Student: The target is a TIGR04540 family protein from Lachnospiraceae: MKYRTYCKNQRDVAFVINGIIDKYWCGKLSEKEMKEDILTLYENNKEKLFKDGQFTKIIQQQCGKKRINVISQILKNKLEKLE

The starting binder is a nanobody of 126 residues: QVQLVESGGGSVQAGGSLRLSCAASGNIDSLNSMGWFRQAPGKEREGVAALNRGNGLTYYADSVKGRFTVSLDNAKNTVYLQMNSLKPEDTALYYCAAGTGWIVSSDFKVSGFKYWGQGTQVTVSA

Here is the predicted structure of the unmutated complex.
């Protein structure tokens, strides 16, 4: 993992998310690497990402609809595979 | 402002089906989530099924998975709840809800939704 595992606040989490997804979009990360990095960040920063089953307002504002779309799909697939 | 109007409620025997509709009107471009909650007498309002408008991903309470289907007709700005294999425990007042946030899990809560319909009654008899 080349990204910070635990973030200080919601804006820091958004910054790391944006960096991961932008590297994937520009071809510097594979889809598999991007998914793994997003999932690790999720596991270690859940309380900064979500409130009442939704992304927080700050995360949505900082990441934007396109990146939230990507994250929501990754998380949906992960949660569906849990036993 | 956003207005939500439910229809399609009624009485049905166990094993039956109903389809609820919720037409959205007003300043709906800002809405990112839409779905259904229900409230039985003496119980708290609970999430049933919901979706994100941007990617179509759907989320269901465990108690309704495999029986209920939430869907959206973007052309009509109408969200539907198809309820199959109904049970007496599905009896409740069903509410349409909408909000500006993106849903991430099946445990979505009332507090995440800003706009609400008046509710439509569903009664399932044994």

Numbering each chain sequentially, without an antibody scheme, how does the binder sit?

Tutor: Every structure and outcome here is computed, and none comes from a binding measurement. CDR3 lies along a target loop, making backbone hydrogen bonds from W102 to target F55, from V104 and S105 to target G53, and from K109 to target D52. CDR2 meets a helical stretch that includes target S72, Q73 and K76. Each step mutates the best design so far, which is called the baseline.

Student: Start with N32→F in CDR1, where the asparagine only grazes target K65. Is that bad news for binding?

Tutor: Yes, predicted binding suffers, so N32 stays. The phenylalanine finds no steady partner, and hydrogen bonds from N55 to target S72 and from K109 to target D52 disappear. A bulky ring seems poorly suited to this spot beside a lysine.

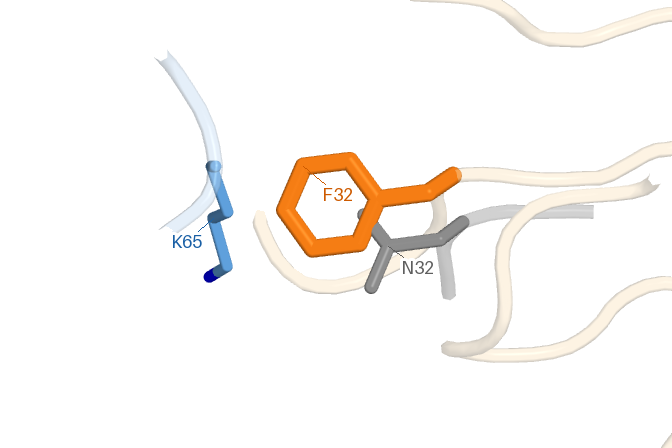
N32→F is shown near target K65, with the old side chain in gray, the new one in orange and target residues in blue. Throughout, dashed lines are the polar contacts of just the one model drawn; the description keeps to bonds found in a majority of the models.

Student: S105 in CDR3 bonds to target G53 through its backbone. Is the S105→R variant a stronger binder than the baseline?

Tutor: No, it is predicted to be equivalent, and the serine remains. Arginine keeps the backbone bond and rests against target F50 and G53, while binder I103 meets target Q54. The cost of confining a flexible, charged side chain may offset the added contact.

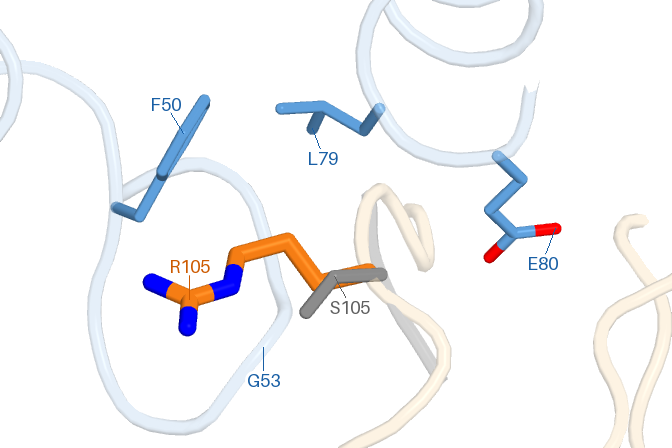
S105→R is shown with target F50, G53, L79 and E80.

Student: S111, also in CDR3, hydrogen-bonds to target D52. Does S111→F hurt or help?

Tutor: It hurts predicted binding and is dropped. The ring lies against D52 but cannot replace the hydrogen bond, probably a poor trade beside a carboxylate.

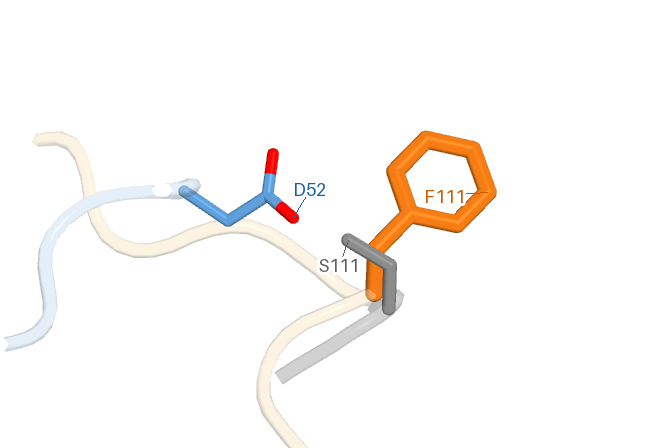
S111→F is shown beside target D52.

Student: Its neighbour G112 has a backbone hydrogen bond to target Q54. Which better describes G112→D, stronger or weaker?

Tutor: Much weaker in the prediction, so glycine stays. The binder can't be placed reliably, leaving no contacts to interpret. The loop may need glycine's small size or backbone freedom, and nearby target D52 could repel another acid.

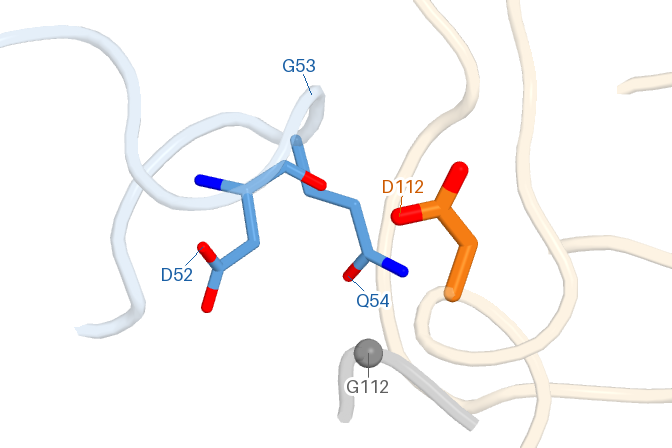
G112→D is shown with target D52, G53 and Q54.

Student: In CDR2, L57 leans on target Q73 and K76. Does binding suffer with L57→R?

Tutor: Yes, predicted binding falls sharply, and leucine is retained. No dependable arrangement of the complex emerges. Plausibly, a nonpolar side chain suits the hydrocarbon parts of those residues, whereas arginine brings a positive charge close to the lysine's.

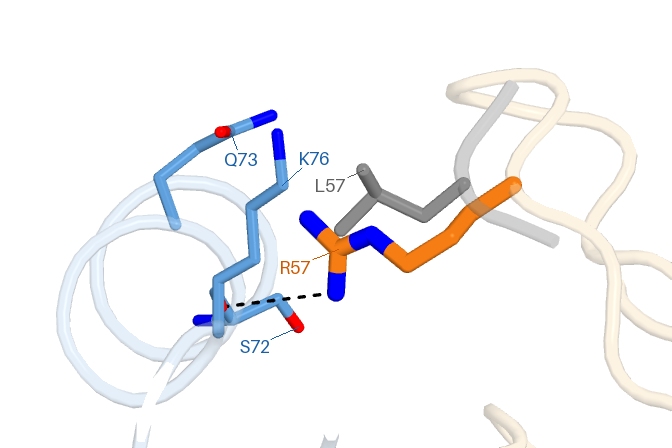
L57→R is shown with target S72, Q73 and K76.

Student: Back to N32 and its faint contact with target K65. Does N32→D make a stronger binder than the baseline?

Tutor: Yes, it is predicted to be stronger and becomes the baseline. Aspartate forms a salt bridge with target K65, and binder N55 gains a hydrogen bond to target N69. Since aspartate is about the size of asparagine, the complementary charge is the likely benefit.

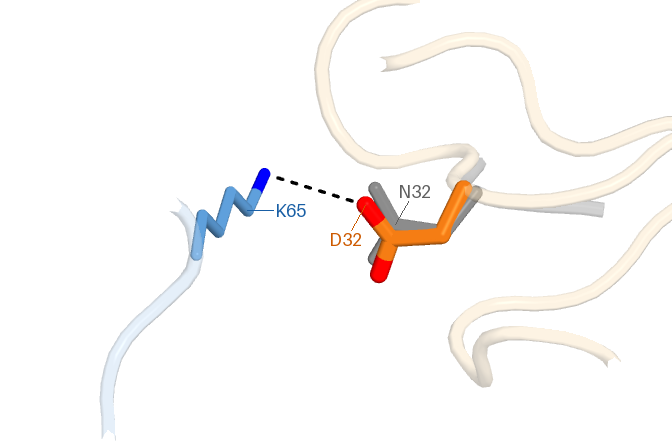
N32→D is shown beside target K65.

Student: N55 in CDR2 now touches target N69 and hydrogen-bonds to both it and S72. Tell me whether N55→F helps or hurts.

Tutor: It hurts modelled binding badly, so N55 stays. The ring contacts target I68 and N69, but both hydrogen bonds go. Binder W102 also shifts, leaving target F55 and meeting target Q60 and K65. The new packing apparently can't repay the lost polar bonds and the disturbance to CDR3.

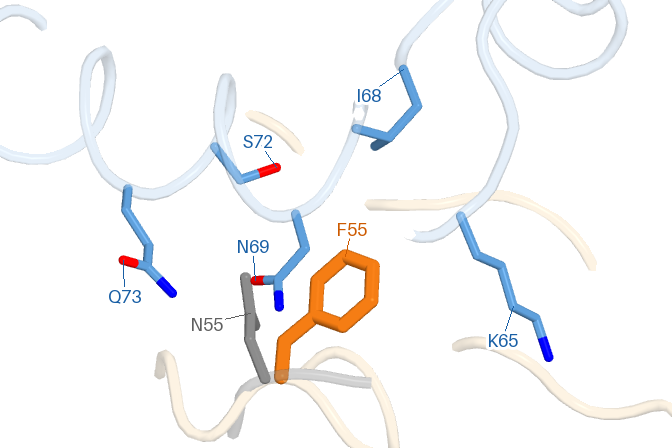
N55→F is shown with target K65, I68, N69, S72 and Q73.

Student: G101 in CDR3 just brushes target Q54 and Q60. Is G101→L stronger or weaker?

Tutor: Stronger, by the prediction, and the mutation is carried forward. Leucine nestles against target Q54, K57 and Q60, and its backbone bonds to Q54. Binder T100 gains a backbone bond to target Q60, and W102 adds contact with target Q60 and S72, although G112 loses its bond to Q54. Leucine probably fills space that glycine leaves empty.

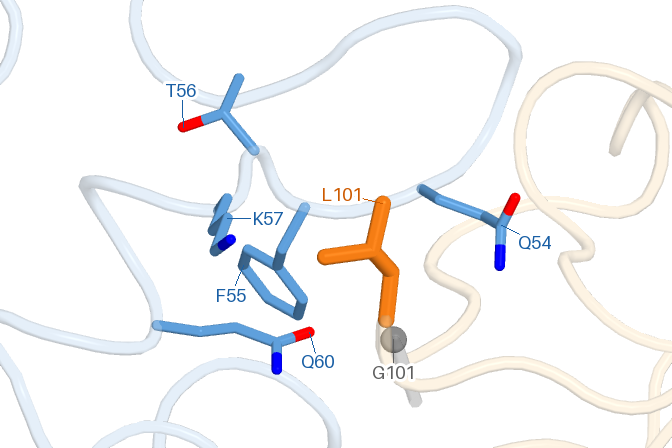
G101→L is shown with target Q54, F55, T56, K57 and Q60.

Student: Y59 in CDR2 lies against target K76. Is Y59→N bad news?

Tutor: Yes, computed binding drops steeply, and the baseline keeps its tyrosine. Asparagine hardly reaches K76, and binder D62 ends up near target E83, acid beside acid. The likely loss is the broad ring that supports the lysine's long side chain.

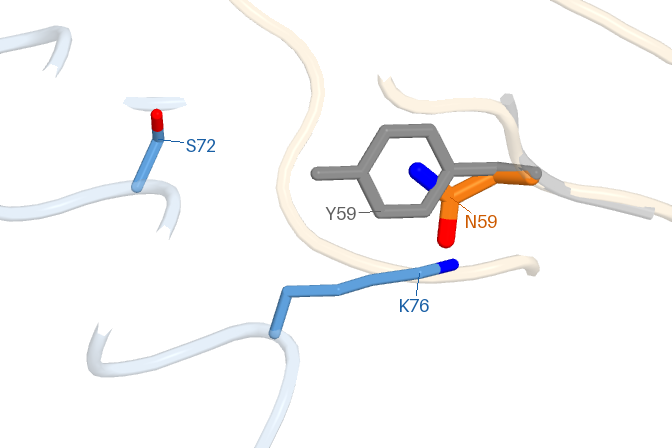
Y59→N is shown with target S72 and K76.

Student: This step returns to S105, with its backbone bond to target G53. Does S105→F bind more strongly than the baseline?

Tutor: Yes, it is expected to, and it joins the baseline. The backbone bond survives, and the ring settles against target Y42, F50, G53 and L79, while binder V104 gives up some contact with G53. This largely hydrophobic patch would explain why phenylalanine brings a gain where arginine doesn't.

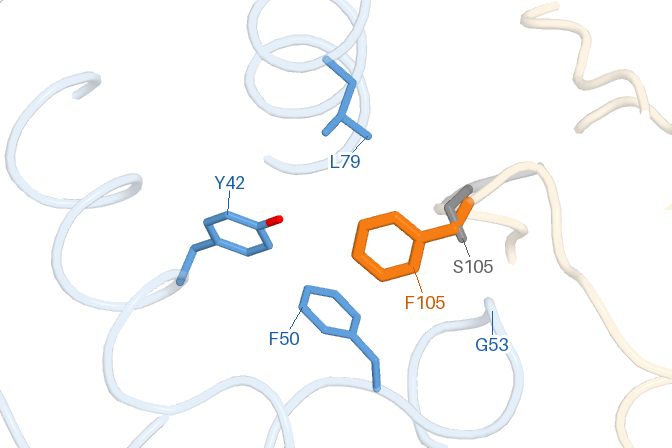
S105→F is shown with target Y42, F50, G53 and L79.

Student: G112 now has only a glancing contact with target Q54. Does G112→A hurt or help?

Tutor: It hurts predicted binding severely and is discarded. Alanine presses against Q54, but binder F113 loses its contact there, and N55 loses its bond to target S72, though D32 gains one to target Q60. With both alanine and aspartate faring poorly, size or backbone shape seems a better explanation than charge.

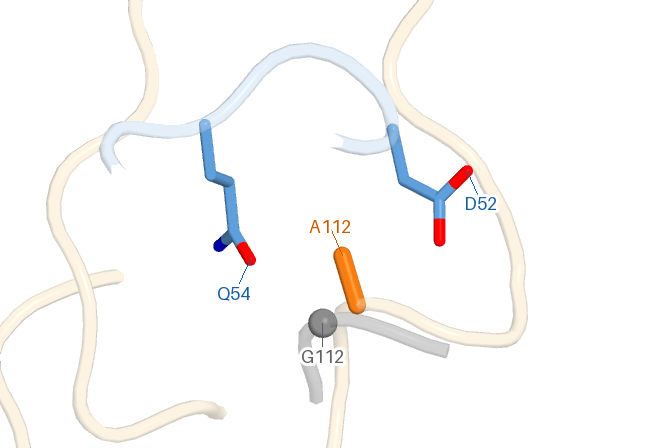
G112→A is shown with target D52 and Q54.

Student: Y59 still rests on target K76. Would you call Y59→D stronger or weaker?

Tutor: Far weaker, as modelled, so Y59 stays. The prediction settles on no trustworthy placement. An acid might look like a partner for lysine, but this result and the asparagine one suggest that the ring's reach and surface matter more.

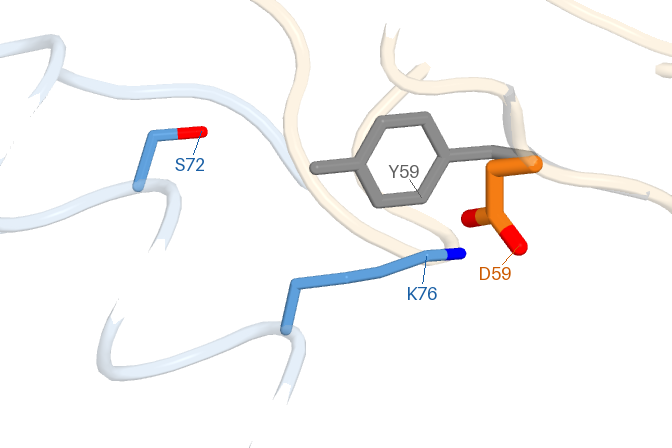
Y59→D is laid onto the earlier design's pose, with target S72 and K76.

Student: L101 sits against target Q54, K57 and Q60, with a backbone bond to Q54. Is L101→F a setback for binding?

Tutor: Yes, a large predicted one, and leucine is kept. The binder's position becomes uncertain, so contacts can't explain it. Perhaps the space that accepts leucine can't hold a larger, rigid ring.

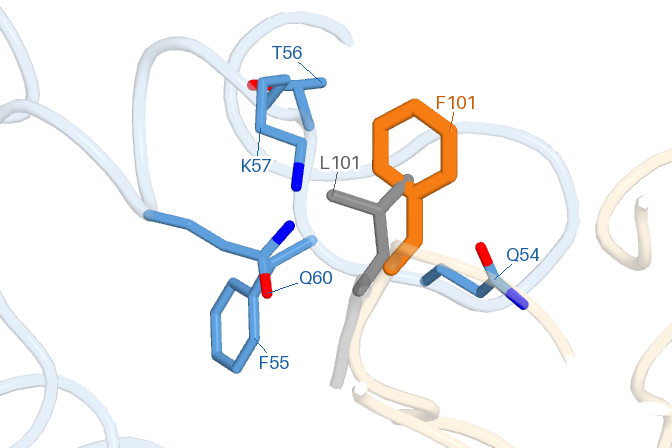
L101→F is shown with target Q54, F55, T56, K57 and Q60.

Student: F108 in CDR3 only skims target D52 and G53. Is F108→K a stronger binder than the baseline?

Tutor: No, it is predicted to be much weaker, and F108 remains. There is no reliable docked arrangement, and the old ring's slight contacts don't account for that. It may support the fold of CDR3 from within the nanobody.

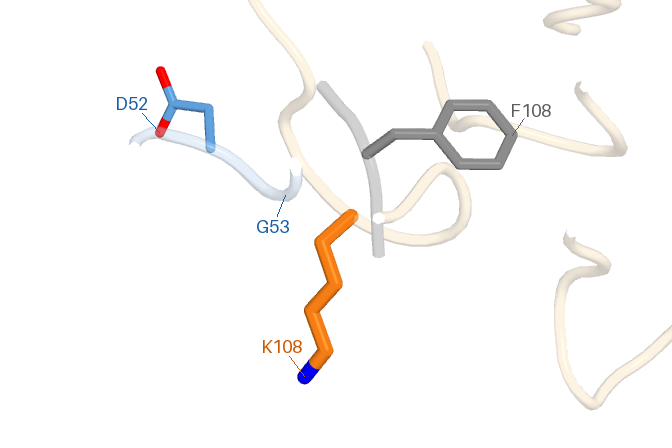
F108→K is laid onto the earlier design's pose, with target D52 and G53.

Student: Take L57 again, against target Q73 and K76. Does L57→I help or hurt?

Tutor: Neither, according to the prediction, so the baseline is unchanged. Isoleucine touches the same residues, which suggests that a nonpolar side chain of this size serves with either branching pattern.

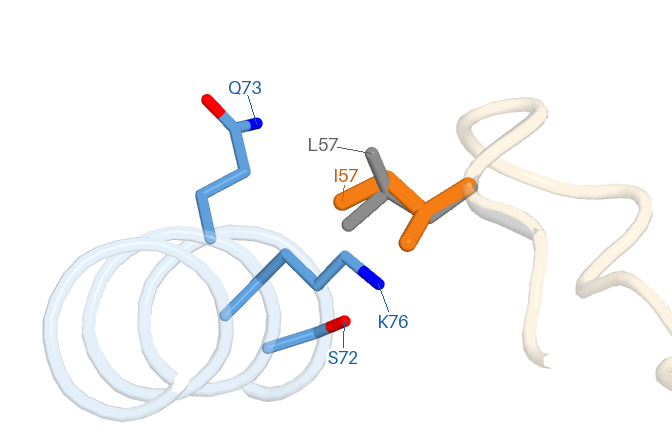
L57→I is shown with target S72, Q73 and K76.

Student: D32 has its salt bridge to target K65. Which describes D32→E, stronger or weaker?

Tutor: Neither; predicted binding is equivalent, and aspartate stays. Glutamate preserves the bridge. Binder L57 gains contact with target S72, while N55, L101 and F113 lose contacts with target S72, Q60 and Q54, respectively. Charge appears to count for more than length here.

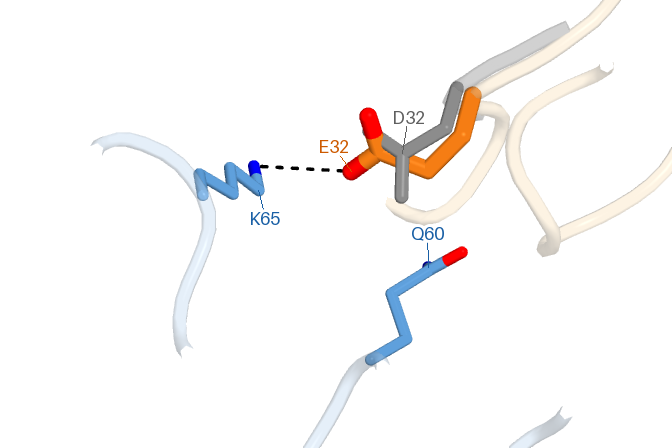
D32→E is shown with target Q60 and K65.

Student: Which design comes out best overall?

Tutor: The one carrying N32→D/G101→L/S105→F. It is predicted to bind far better than the start, and its interface is modelled with confidence. Its sequence is: QVQLVESGGGSVQAGGSLRLSCAASGNIDSLDSMGWFRQAPGKEREGVAALNRGNGLTYYADSVKGRFTVSLDNAKNTVYLQMNSLKPEDTALYYCAAGTLWIVFSDFKVSGFKYWGQGTQVTVSA

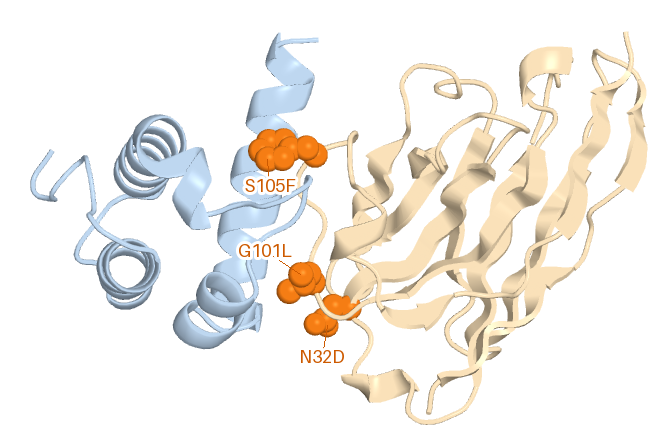
The whole final complex is shown with the target in pale blue, the binder in pale orange and the side chains that differ from the start as orange spheres.

Student: So what does this target want from a binder?

Tutor: The predictions favor a CDR3 that pairs its backbone with target D52, G53 and F55. Binder W102 and V104 make broad contact there, though no step tests them. Around that core, the preference is for leucine at 101, against target Q54, K57 and Q60, and phenylalanine at 105, on the patch formed by target Y42, F50 and L79.

Elsewhere on the binder, they favor either acid at 32 for target K65, asparagine at 55 for target N69 and S72, and serine at 111 for target D52. Target K76 is best served by packing, from leucine or isoleucine at 57 and tyrosine at 59.

They argue against phenylalanine at binder positions 32, 55, 101 or 111, arginine at 57, and short polar residues at 59. They also favor keeping G112 and F108, which make little direct contact but may hold CDR3 in shape.